Target, a peptidoglycan endopeptidase from Sphingomonadaceae: MTEIVVAARALVGVRFRLHGRDPAHGLDCIGLVALALGRTAPGGYGLRGGDPARVAAALAEAGLVAAPAQDPQPGDILLMRPGAAQLHLGVRTATGLIHADAALGRVVERPGPIPWEVIGSWRRLF

Starting antibody Fv, numbered sequentially along each chain: VH: QVQLVQSGAEVKKPGASVKVSCKAFGYTFTKYEIHWVRQAPGQGLEWVGWIQPNSGITNYAQKFQGRVTMTRDTSISTAYMELSRLRSDDTAVYYCAREEVNQPKIDIWGQGTMVTVSS VL: DIQMTQSPSSVSASVGDRVTIACRASESVNNNVNWYQQRPGKAPQLLIYAASTLDSGVPSRFSGSGSGTDFTLTINSLQPEDFATYYCQQNKGTPDTFGGGTKLEIK

In silico complex, binder last:
């Protein structure tokens, strides 16, 4: 089990808050991933109408490398497309996904197949 | 059987503090959030806050911020709520209740703890 | 904070009646609404979660509906044990908030 998954799993149950970066007050998907990576995410940065290339650049700056689609691993950071103008981030686990679910209003661990198109995935090698 | 058992009734003077306990039985304590909800006599339900026993992360209703502290001891499966600087309008029954985080619902409530604040 | 406005505040009804209780959220909560029954002197008990899903062991005469901002609890064919106070609650946003309650009285 990677440190990223352990950190993300500790945040399951934290309430959702758009632009949220503090688990006591709430997190969005960017805040969740930043905390799972042990990093600070920029405030106000959103994924609505966002550019996948900018997300990829931010993950590369965090020291992650692109992960091969045929070799998924727990701890991979997933960039997903739940809607035509929407991007979403989550943490792959052995059995599914940890993500900040805006519809349920909290960070959840969801078992089973990834429910949205995966645009890319990234991995921390250390 | 799954249950939450709370500490007994308390009578306090204004300005004092009270600490209510909530012991969990029959389930894995760290897999559920604990909510605290109070009910003044003849009144409705008022959310006080929650604690996640696994992490210790808390969130409090703004009305109680600065006066309430929620803690837990995972070794004895017990959650605590402490309310300070009590005043007469804090007189209420205080409930703890558990919520499943991955399919949110508050399904089990403690029996309630009456806290009476009087001079 | 998300306000939950519950109506009516009280209702008188007879055994066998159908009763409908409404709850409105000040902003969309999707389907994140729960309904509770509280008998006098007792803790609340969960009836319905996710707006419309009956909790295990709840009689089928209870039903919930709605999404977004408008929600309804319906009790078909009231029984003597149903005379209690009913609360809605949203659990999408923090703080979680309850409706003001509906007292269901016999007669």
């Amino acid at each position: 089990m990677t440190e990223i998954v352990v950190a993300a799993r500790a945040l399951v149950g934290v309430r959702f808050r758009l632009h949220g970066r503090d688990p006591a007050h709430g997190l969005d998907c960017i805040g969740l991933v930043a905390l799972a990576l042990g990093r600070t995410a920029p405030g106000g940065y959103g994924l609505r109408g966002g550019d996948p290339a900018r997300v990829a650049a931010a993950l590369a700056e965090a020291g992650l490398v692109a992960a091969p689609a045929q070799d998924p691993q727990p701890g991979d950071i997933l960039l997903m497309r739940p809607g035509a103008a929407q991007l979403h981030l989550g943490v792959r686990t052995a059995t599914g996904l940890i993500h900040a679910d805006a519809a349920l209003g909290r960070v959840v661990e969801r078992p089973g197949p990834i429910p949205w198109e995966v645009i890319g995935s990234w991995r921390r090698l250390f | 059987q799954v249950q939450l058992v709370q500490s007994g009734a308390e009578v306090k003077k204004p300005g004092a503090s009270v600490k209510v306990s909530c012991k969990a039985f029959g389930y894995t304590f760290t897999k559920y959030e604990i909510h605290w909800v109070r009910q003044a006599p003849g009144q409705g339900l008022e959310w006080v806050g929650w604690i996640q026993p696994n992490s210790g992360i808390t969130n409090y209703a703004q009305k109680f911020q600065g006066r309430v502290t929620m803690t837990r001891d995972t070794s004895i499966s017990t959650a605590y709520m402490e309310l300070s600087r009590l005043r007469s309008d804090d007189t209420a029954v205080y409930y703890c209740a558990r919520e499943e985080v991955n399919q949110p619902k508050i399904d089990i409530w403690g029996q309630g703890t009456m806290v009476t604040v009087s001079s | 904070d998300i306000q939950m406005t519950q109506s009516p505040s009280s209702v008188s009804a007879s055994v066998g009646d159908r009763v409908t209780i409404a709850c409105r959220a000040s902003e969309s909560v999707n389907n994140n609404v729960n309904w509770y029954q509280q008998r006098p002197g007792k803790a609340p008990q969960l009836l319905i979660y996710a707006a419309s899903t009956l909790d295990s062991g709840v009689p089928s005469r209870f039903s919930g509906s709605g999404s977004g901002t408008d929600f309804t609890l319906t009790i078909n064919s009231l029984q003597p044990e149903d005379f209690a106070t009913y609360y809605c609650q949203q659990n999408k946003g923090t703080p979680d908030t309850f409706g003001g309650g509906t007292k269901l009285e016999i007669k």

All structures and outcomes here are computed, and none has been measured in an assay.

## Round 1: H:I57S and L:N91Y

This round pairs H:I57S in the binder's heavy chain (H:) with L:N91Y in its light chain (L:); target residues carry no prefix. In the starting design, H:I57 in CDR-H2 rests against P23, and L:N91 in CDR-L3 makes a backbone hydrogen bond to R106.

Owing to these swaps, the complex is predicted to weaken, so the starting design remains the baseline. The variant has no reliable pose. Serine may give up the nonpolar contact with P23, or tyrosine may be too bulky beside R106, but the two effects cannot be separated.

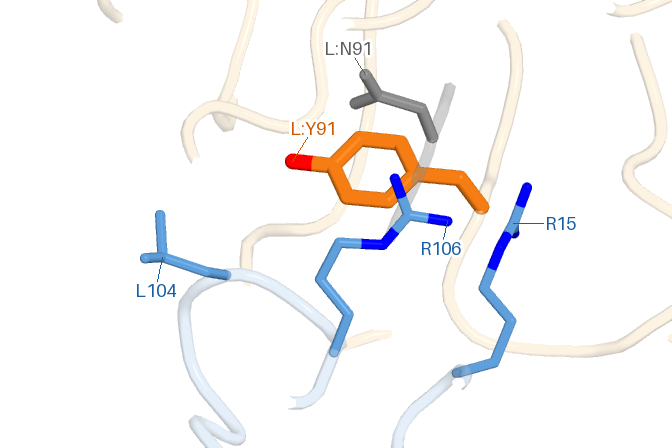
L:N91Y with the old side chain in gray, the new one in orange, and target residues R15, L104 and R106 in blue. Only one of the repeated predictions is pictured each time, with dashes for its possible hydrogen bonds; some don't hold up in repeat predictions, and the text doesn't count them.

## Round 2: L:K92E

L:K92E reverses a charge in CDR-L3, where the lysine only grazes the target from A102 to G105.

The predicted effect on binding, judged against the baseline, is a reduction, and the swap is dropped. The new contacts are too uncertain to read. These target residues are uncharged and largely nonpolar, so they probably offer a carboxylate little in exchange for the water it would shed.

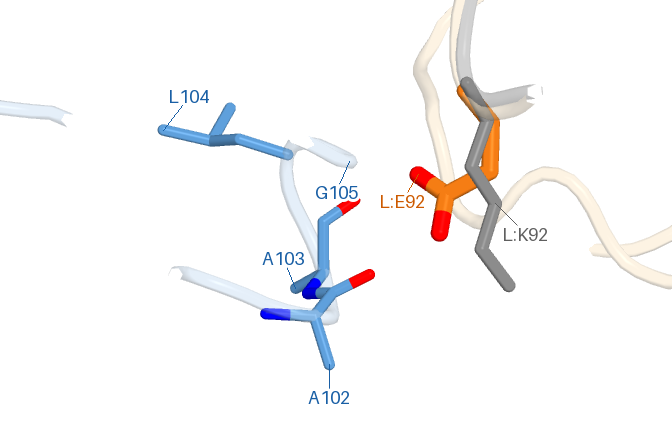
L:K92E, overlaid on the earlier pose, with target residues A102, A103, L104 and G105.

## Round 3: L:D96Q

L:D96Q replaces an acid in CDR-L3 with a longer, neutral amide. The aspartate makes only light contact with R15.

The binder with L:D96Q is expected to bind the target less avidly than the baseline, so the aspartate stays. No dependable pose emerges. Opposite charges attract even without close contact, and the swap may remove a useful pull on R15.

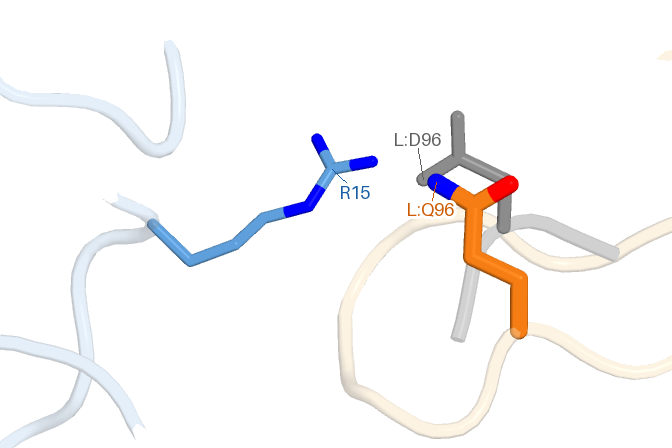
L:D96Q beside target residue R15.

## Round 4: H:E33L

H:E33L puts a nonpolar side chain in CDR-H1, in place of a glutamate that forms a salt bridge with R15.

Owing to H:E33L, the modelled complex strengthens greatly, and this variant becomes the baseline. The salt bridge is gone, and the leucine lies against G13. Nearby, H:W50 gains packing against G13 and V14, and H:Q52 gains a hydrogen bond to the backbone of A10. Glycine leaves the target's main chain exposed, and leucine probably covers that surface better than a charged group, letting its neighbours settle in. The lost bridge may be affordable because H:E99 also pairs with R15.

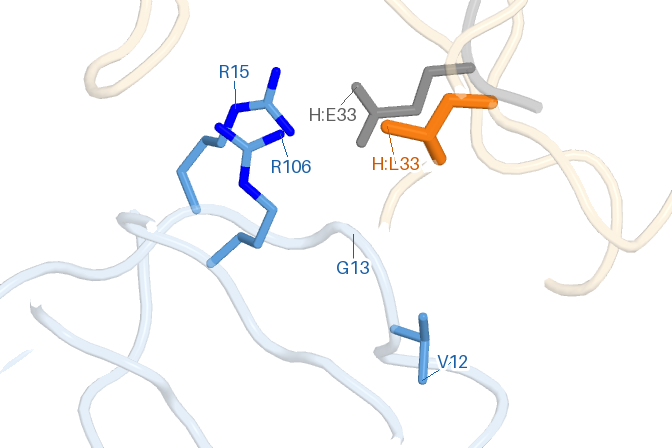
H:E33L with target residues V12, G13, R15 and R106.

## Round 5: H:V101F

H:V101F enlarges a CDR-H3 valine that sits against G13 and R106.

Judged against the baseline, the computed effect on binding is a large reduction, and the valine is kept. The variant cannot be placed on the target with confidence. A likely explanation is that the space between these two target segments fits a small branched side chain but not a ring.

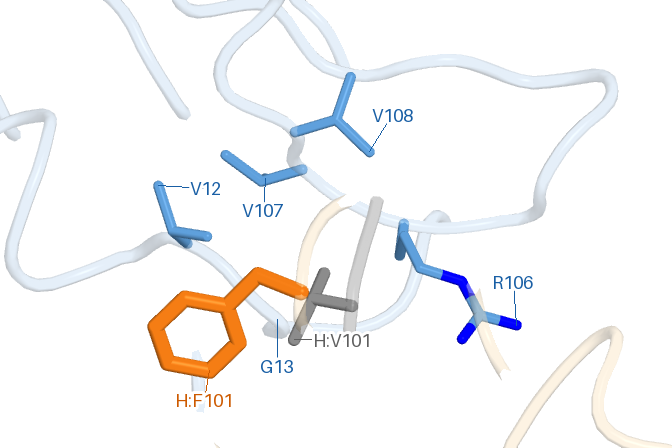
H:V101F, overlaid on the earlier pose, with target residues V12, G13, R106, V107 and V108.

## Round 6: H:E99Y

H:E99Y places tyrosine in CDR-H3, where the glutamate forms salt bridges with both R15 and R106.

The binder with H:E99Y is predicted to bind far less avidly than the baseline, and the swap is discarded. There is no trustworthy pose to inspect. Tyrosine presumably fails to balance the charge of the two arginines, and its bulk may add to the cost.

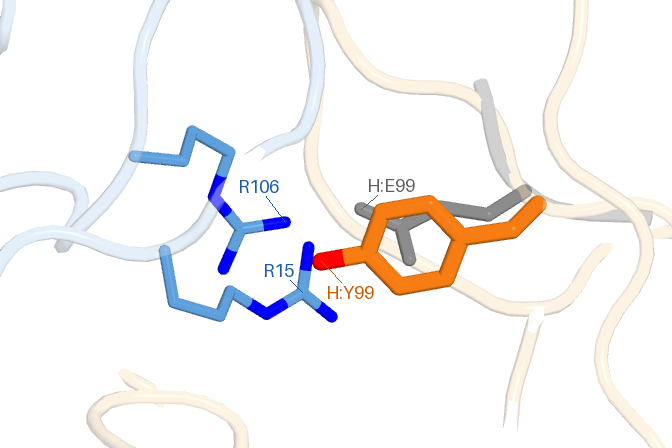
H:E99Y, overlaid on the earlier pose, with target residues R15 and R106.

## Round 7: H:T58Y

H:T58Y introduces a large aromatic side chain in CDR-H2, where the threonine just brushes A24.

Owing to this swap, the predicted complex weakens sharply, and the baseline stands. The variant's pose is uncertain, and so faint an original contact does not explain so large a loss. The threonine may help hold CDR-H2 in shape.

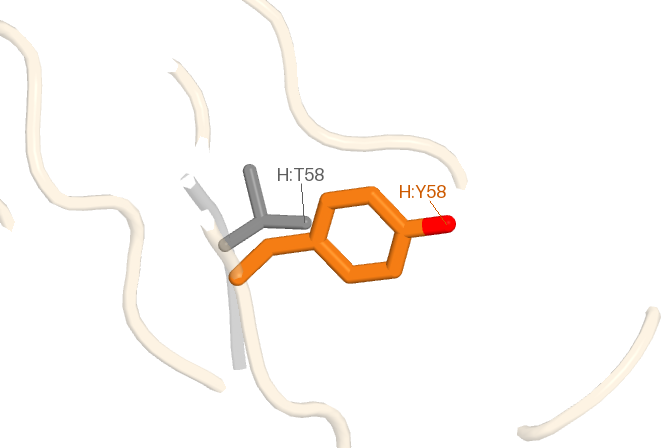
H:T58Y, with no target residue close enough to be drawn.

## Round 8: H:L33Y and H:T58M

H:L33Y changes the leucine that covers G13, while H:T58M changes the threonine at the edge of A24.

Their joint effect on predicted binding is a large reduction from the baseline, so neither is carried forward. No clear binding geometry results. Tyrosine could crowd G13, and losing the threonine could again disturb CDR-H2, but the loss cannot be assigned to either swap.

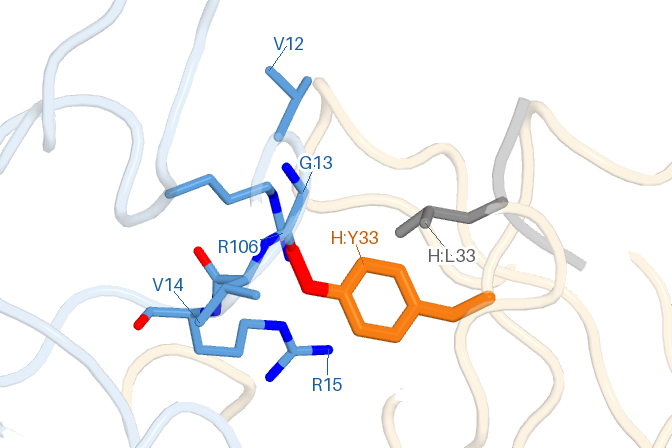
H:L33Y with target residues V12, G13, V14, R15 and R106.

## Round 9: H:N54F

H:N54F exchanges a small polar residue in CDR-H2 for an aromatic one. The asparagine scarcely reaches R9 and A10, on a target helix.

The binder with H:N54F is expected to bind more avidly than the baseline and takes its place. The phenylalanine now packs against both residues. The methyl group of alanine and the aliphatic stem of arginine offer a nonpolar surface, which the ring probably covers more fully than a short amide can.

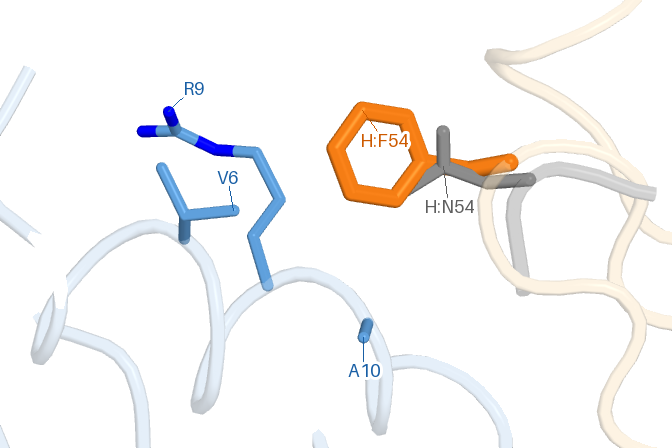
H:N54F with target residues V6, R9 and A10.

## Round 10: L:K92F

L:K92F returns to the CDR-L3 lysine, which in the current baseline skims the target from A102 to R106.

Owing to L:K92F, the complex is predicted to strengthen, and the swap joins the baseline. The ring rests on G105. L:N32 moves its hydrogen bond from the backbone of A103 to that of L104, and H:V101 gains a backbone hydrogen bond to R106. Together with round 2, this suggests that the exposed surface at G105 suits a flat, nonpolar side chain better than either charge.

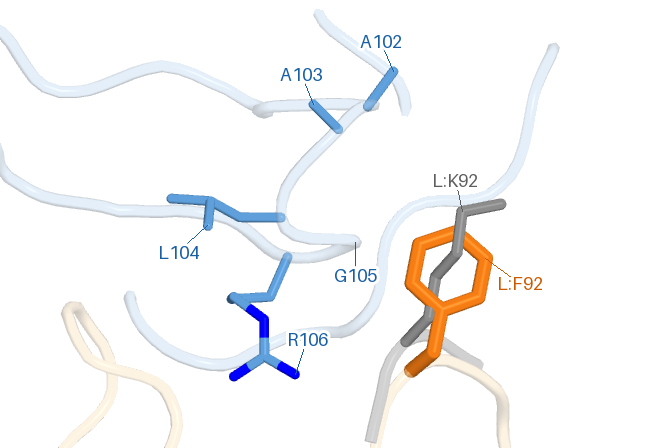
L:K92F with target residues A102 through R106.

## Round 11: H:Q52N and L:T94L

H:Q52N shortens the CDR-H2 glutamine that hydrogen-bonds to the backbone of R9, A10 and V12. Alongside it, L:T94L replaces a CDR-L3 threonine in marginal contact with R15.

The computed effect of the pair on binding, judged against the baseline, is a reduction, and both are dropped. The asparagine keeps all three backbone partners, and the leucine packs against R15. Elsewhere, H:F54 gains contact with V6 and H:P104 with L104. However, H:E99 loses its salt bridge with R15, and H:V101 loses both its G13 packing and its backbone bond to R106. These CDR-H3 losses appear to outweigh the added packing.

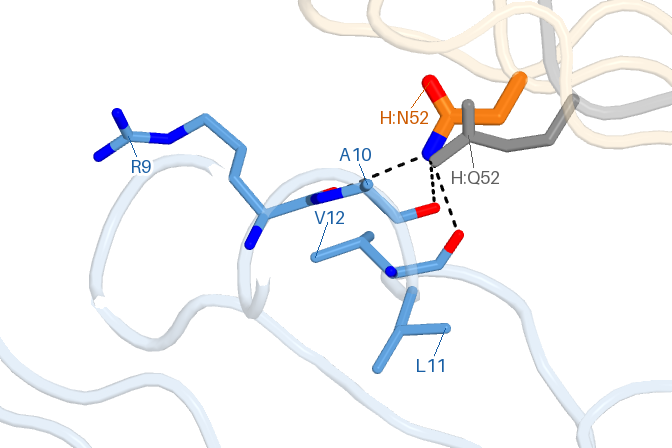
H:Q52N with target residues R9, A10, L11 and V12.

## Round 12: H:Q52N

H:Q52N now comes alone, replacing the same glutamine bonded to the backbone of R9, A10 and V12.

This binder is predicted to bind far less avidly than the baseline, so the glutamine stays. Asparagine holds A10 and V12 but loses R9. H:V101 again loses its G13 packing and its backbone bond to R106, while picking up V108, and H:P104 gains L104.

The H:V101 losses recur in both asparagine variants, which suggests that the shorter side chain reaches the backbone only by shifting how the binder sits. L:T94L may have softened the loss in round 11, though it is untested alone.

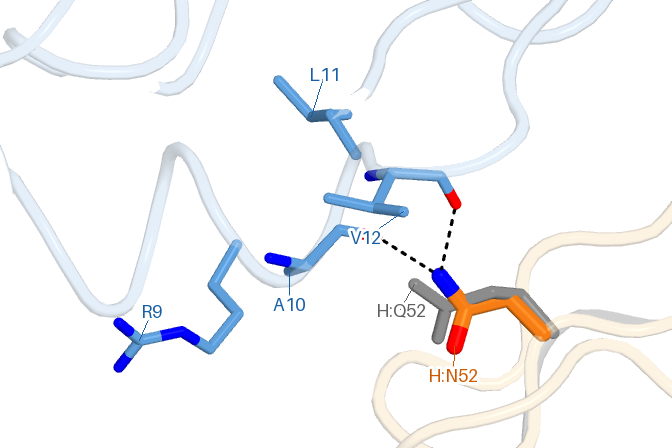
H:Q52N as a single swap, with target residues R9, A10, L11 and V12.

## Round 13: H:W50M and H:E99R

H:W50M removes the CDR-H2 ring that lies over G13 and V14. H:E99R reverses the charge that pairs with R15 and R106.

Owing to these swaps, the modelled complex weakens greatly, and the baseline is unchanged. The pose is too uncertain to give new contacts. An arginine would probably repel the two target arginines, and methionine lacks the broad face of tryptophan, but the share of each is unknown.

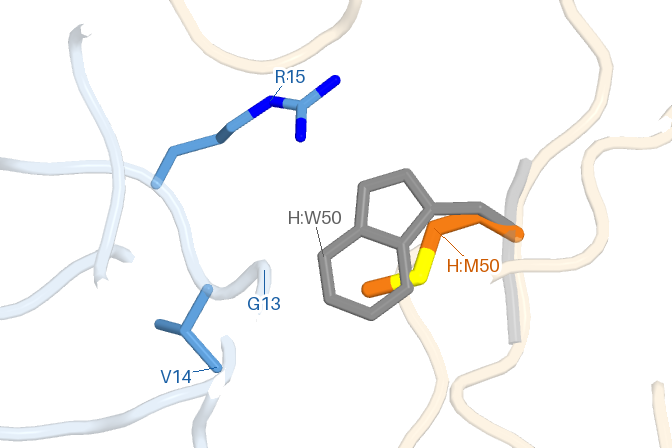
H:W50M, overlaid on the earlier pose, with target residues G13, V14 and R15.

## Round 14: H:F54H and H:E99Q

H:F54H puts a smaller, more polar ring where phenylalanine meets R9 and A10. H:E99Q neutralizes the glutamate bridging R15 and R106 while roughly keeping its shape.

The expected effect on binding, relative to the baseline, is a large reduction, and neither swap is kept. No reliable pose is found. The result fits a need for negative charge at H:99, although poorer packing by histidine could also contribute.

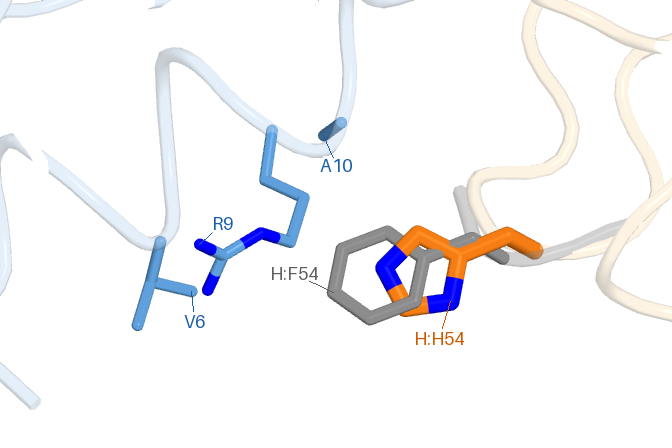
H:F54H with target residues V6, R9 and A10.

## Round 15: L:N31K and L:N91G

L:N31K changes a CDR-L1 asparagine with no consistent target contact. L:N91G removes the side chain of the CDR-L3 residue that makes a backbone hydrogen bond to R106.

The binder with both swaps is predicted to bind more avidly than the baseline, and both are carried forward. L:G91 makes backbone hydrogen bonds to R15 as well as R106. L:K31 finds no steady partner, and L:N32 loses its bond to the backbone of L104. Glycine may give the main chain room to meet both arginines, but an indirect contribution from the lysine cannot be excluded.

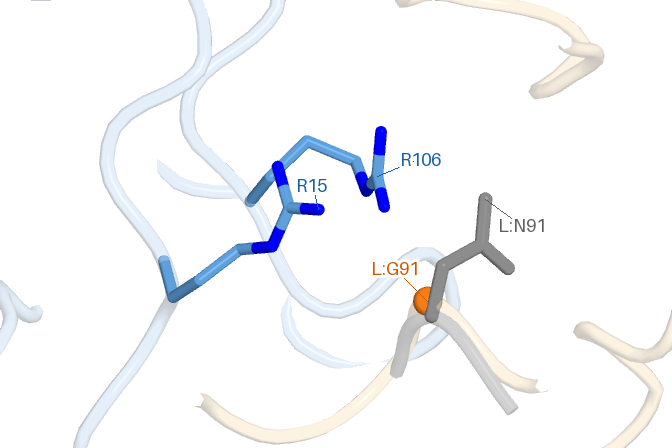
L:N91G with target residues R15 and R106.

## The resulting design

The best design carries H:E33L, H:N54F, L:N31K, L:N91G and L:K92F. Its interface is modelled with confidence, and its predicted binding is far better than that of the starting design.

Final sequence: VH: QVQLVQSGAEVKKPGASVKVSCKAFGYTFTKYLIHWVRQAPGQGLEWVGWIQPFSGITNYAQKFQGRVTMTRDTSISTAYMELSRLRSDDTAVYYCAREEVNQPKIDIWGQGTMVTVSS VL: DIQMTQSPSSVSASVGDRVTIACRASESVNKNVNWYQQRPGKAPQLLIYAASTLDSGVPSRFSGSGSGTDFTLTINSLQPEDFATYYCQQGFGTPDTFGGGTKLEIK

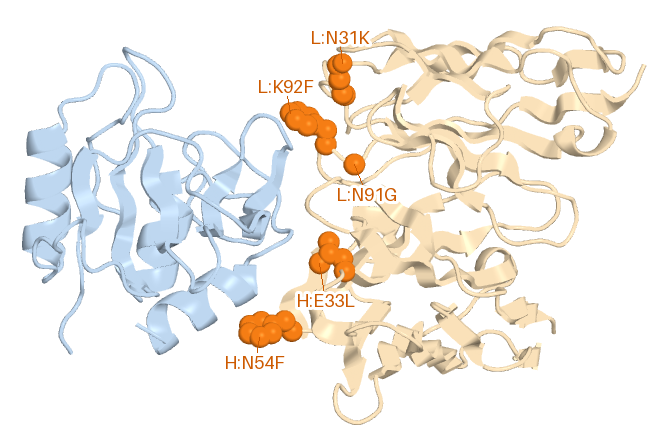
The whole final complex, with the target in pale blue, the binder in pale orange and the side chains that differ from the start as orange spheres.

## What this target wants

The predictions favor acids and backbone hydrogen bonds around R15 and R106. H:E99 bridges both arginines, L:D96 pairs with R15, and a glycine at L:91 bonds to both through the backbone. Every variant lacking H:E99 fares far worse, though only tyrosine is tested there alone.

Around those charges, the predictions favor nonpolar side chains of fitting size. Leucine at H:33, tryptophan at H:50 and valine at H:101 cover the loop around G13. Phenylalanine at H:54 meets the helix at V6, R9 and A10, and another at L:92 meets L104 and G105. Polar side chains hold the target's backbone, notably the glutamine at H:52, with H:S55 at A10, H:N102 at E109 and L:N30 at A103.

The predictions argue against removing the acid at H:99 or L:96, placing one at H:33 or L:92, shortening H:Q52, or putting a large ring at H:101 or H:58. Tyrosine at H:33 or L:91 is also suspect, although each appears only alongside another swap.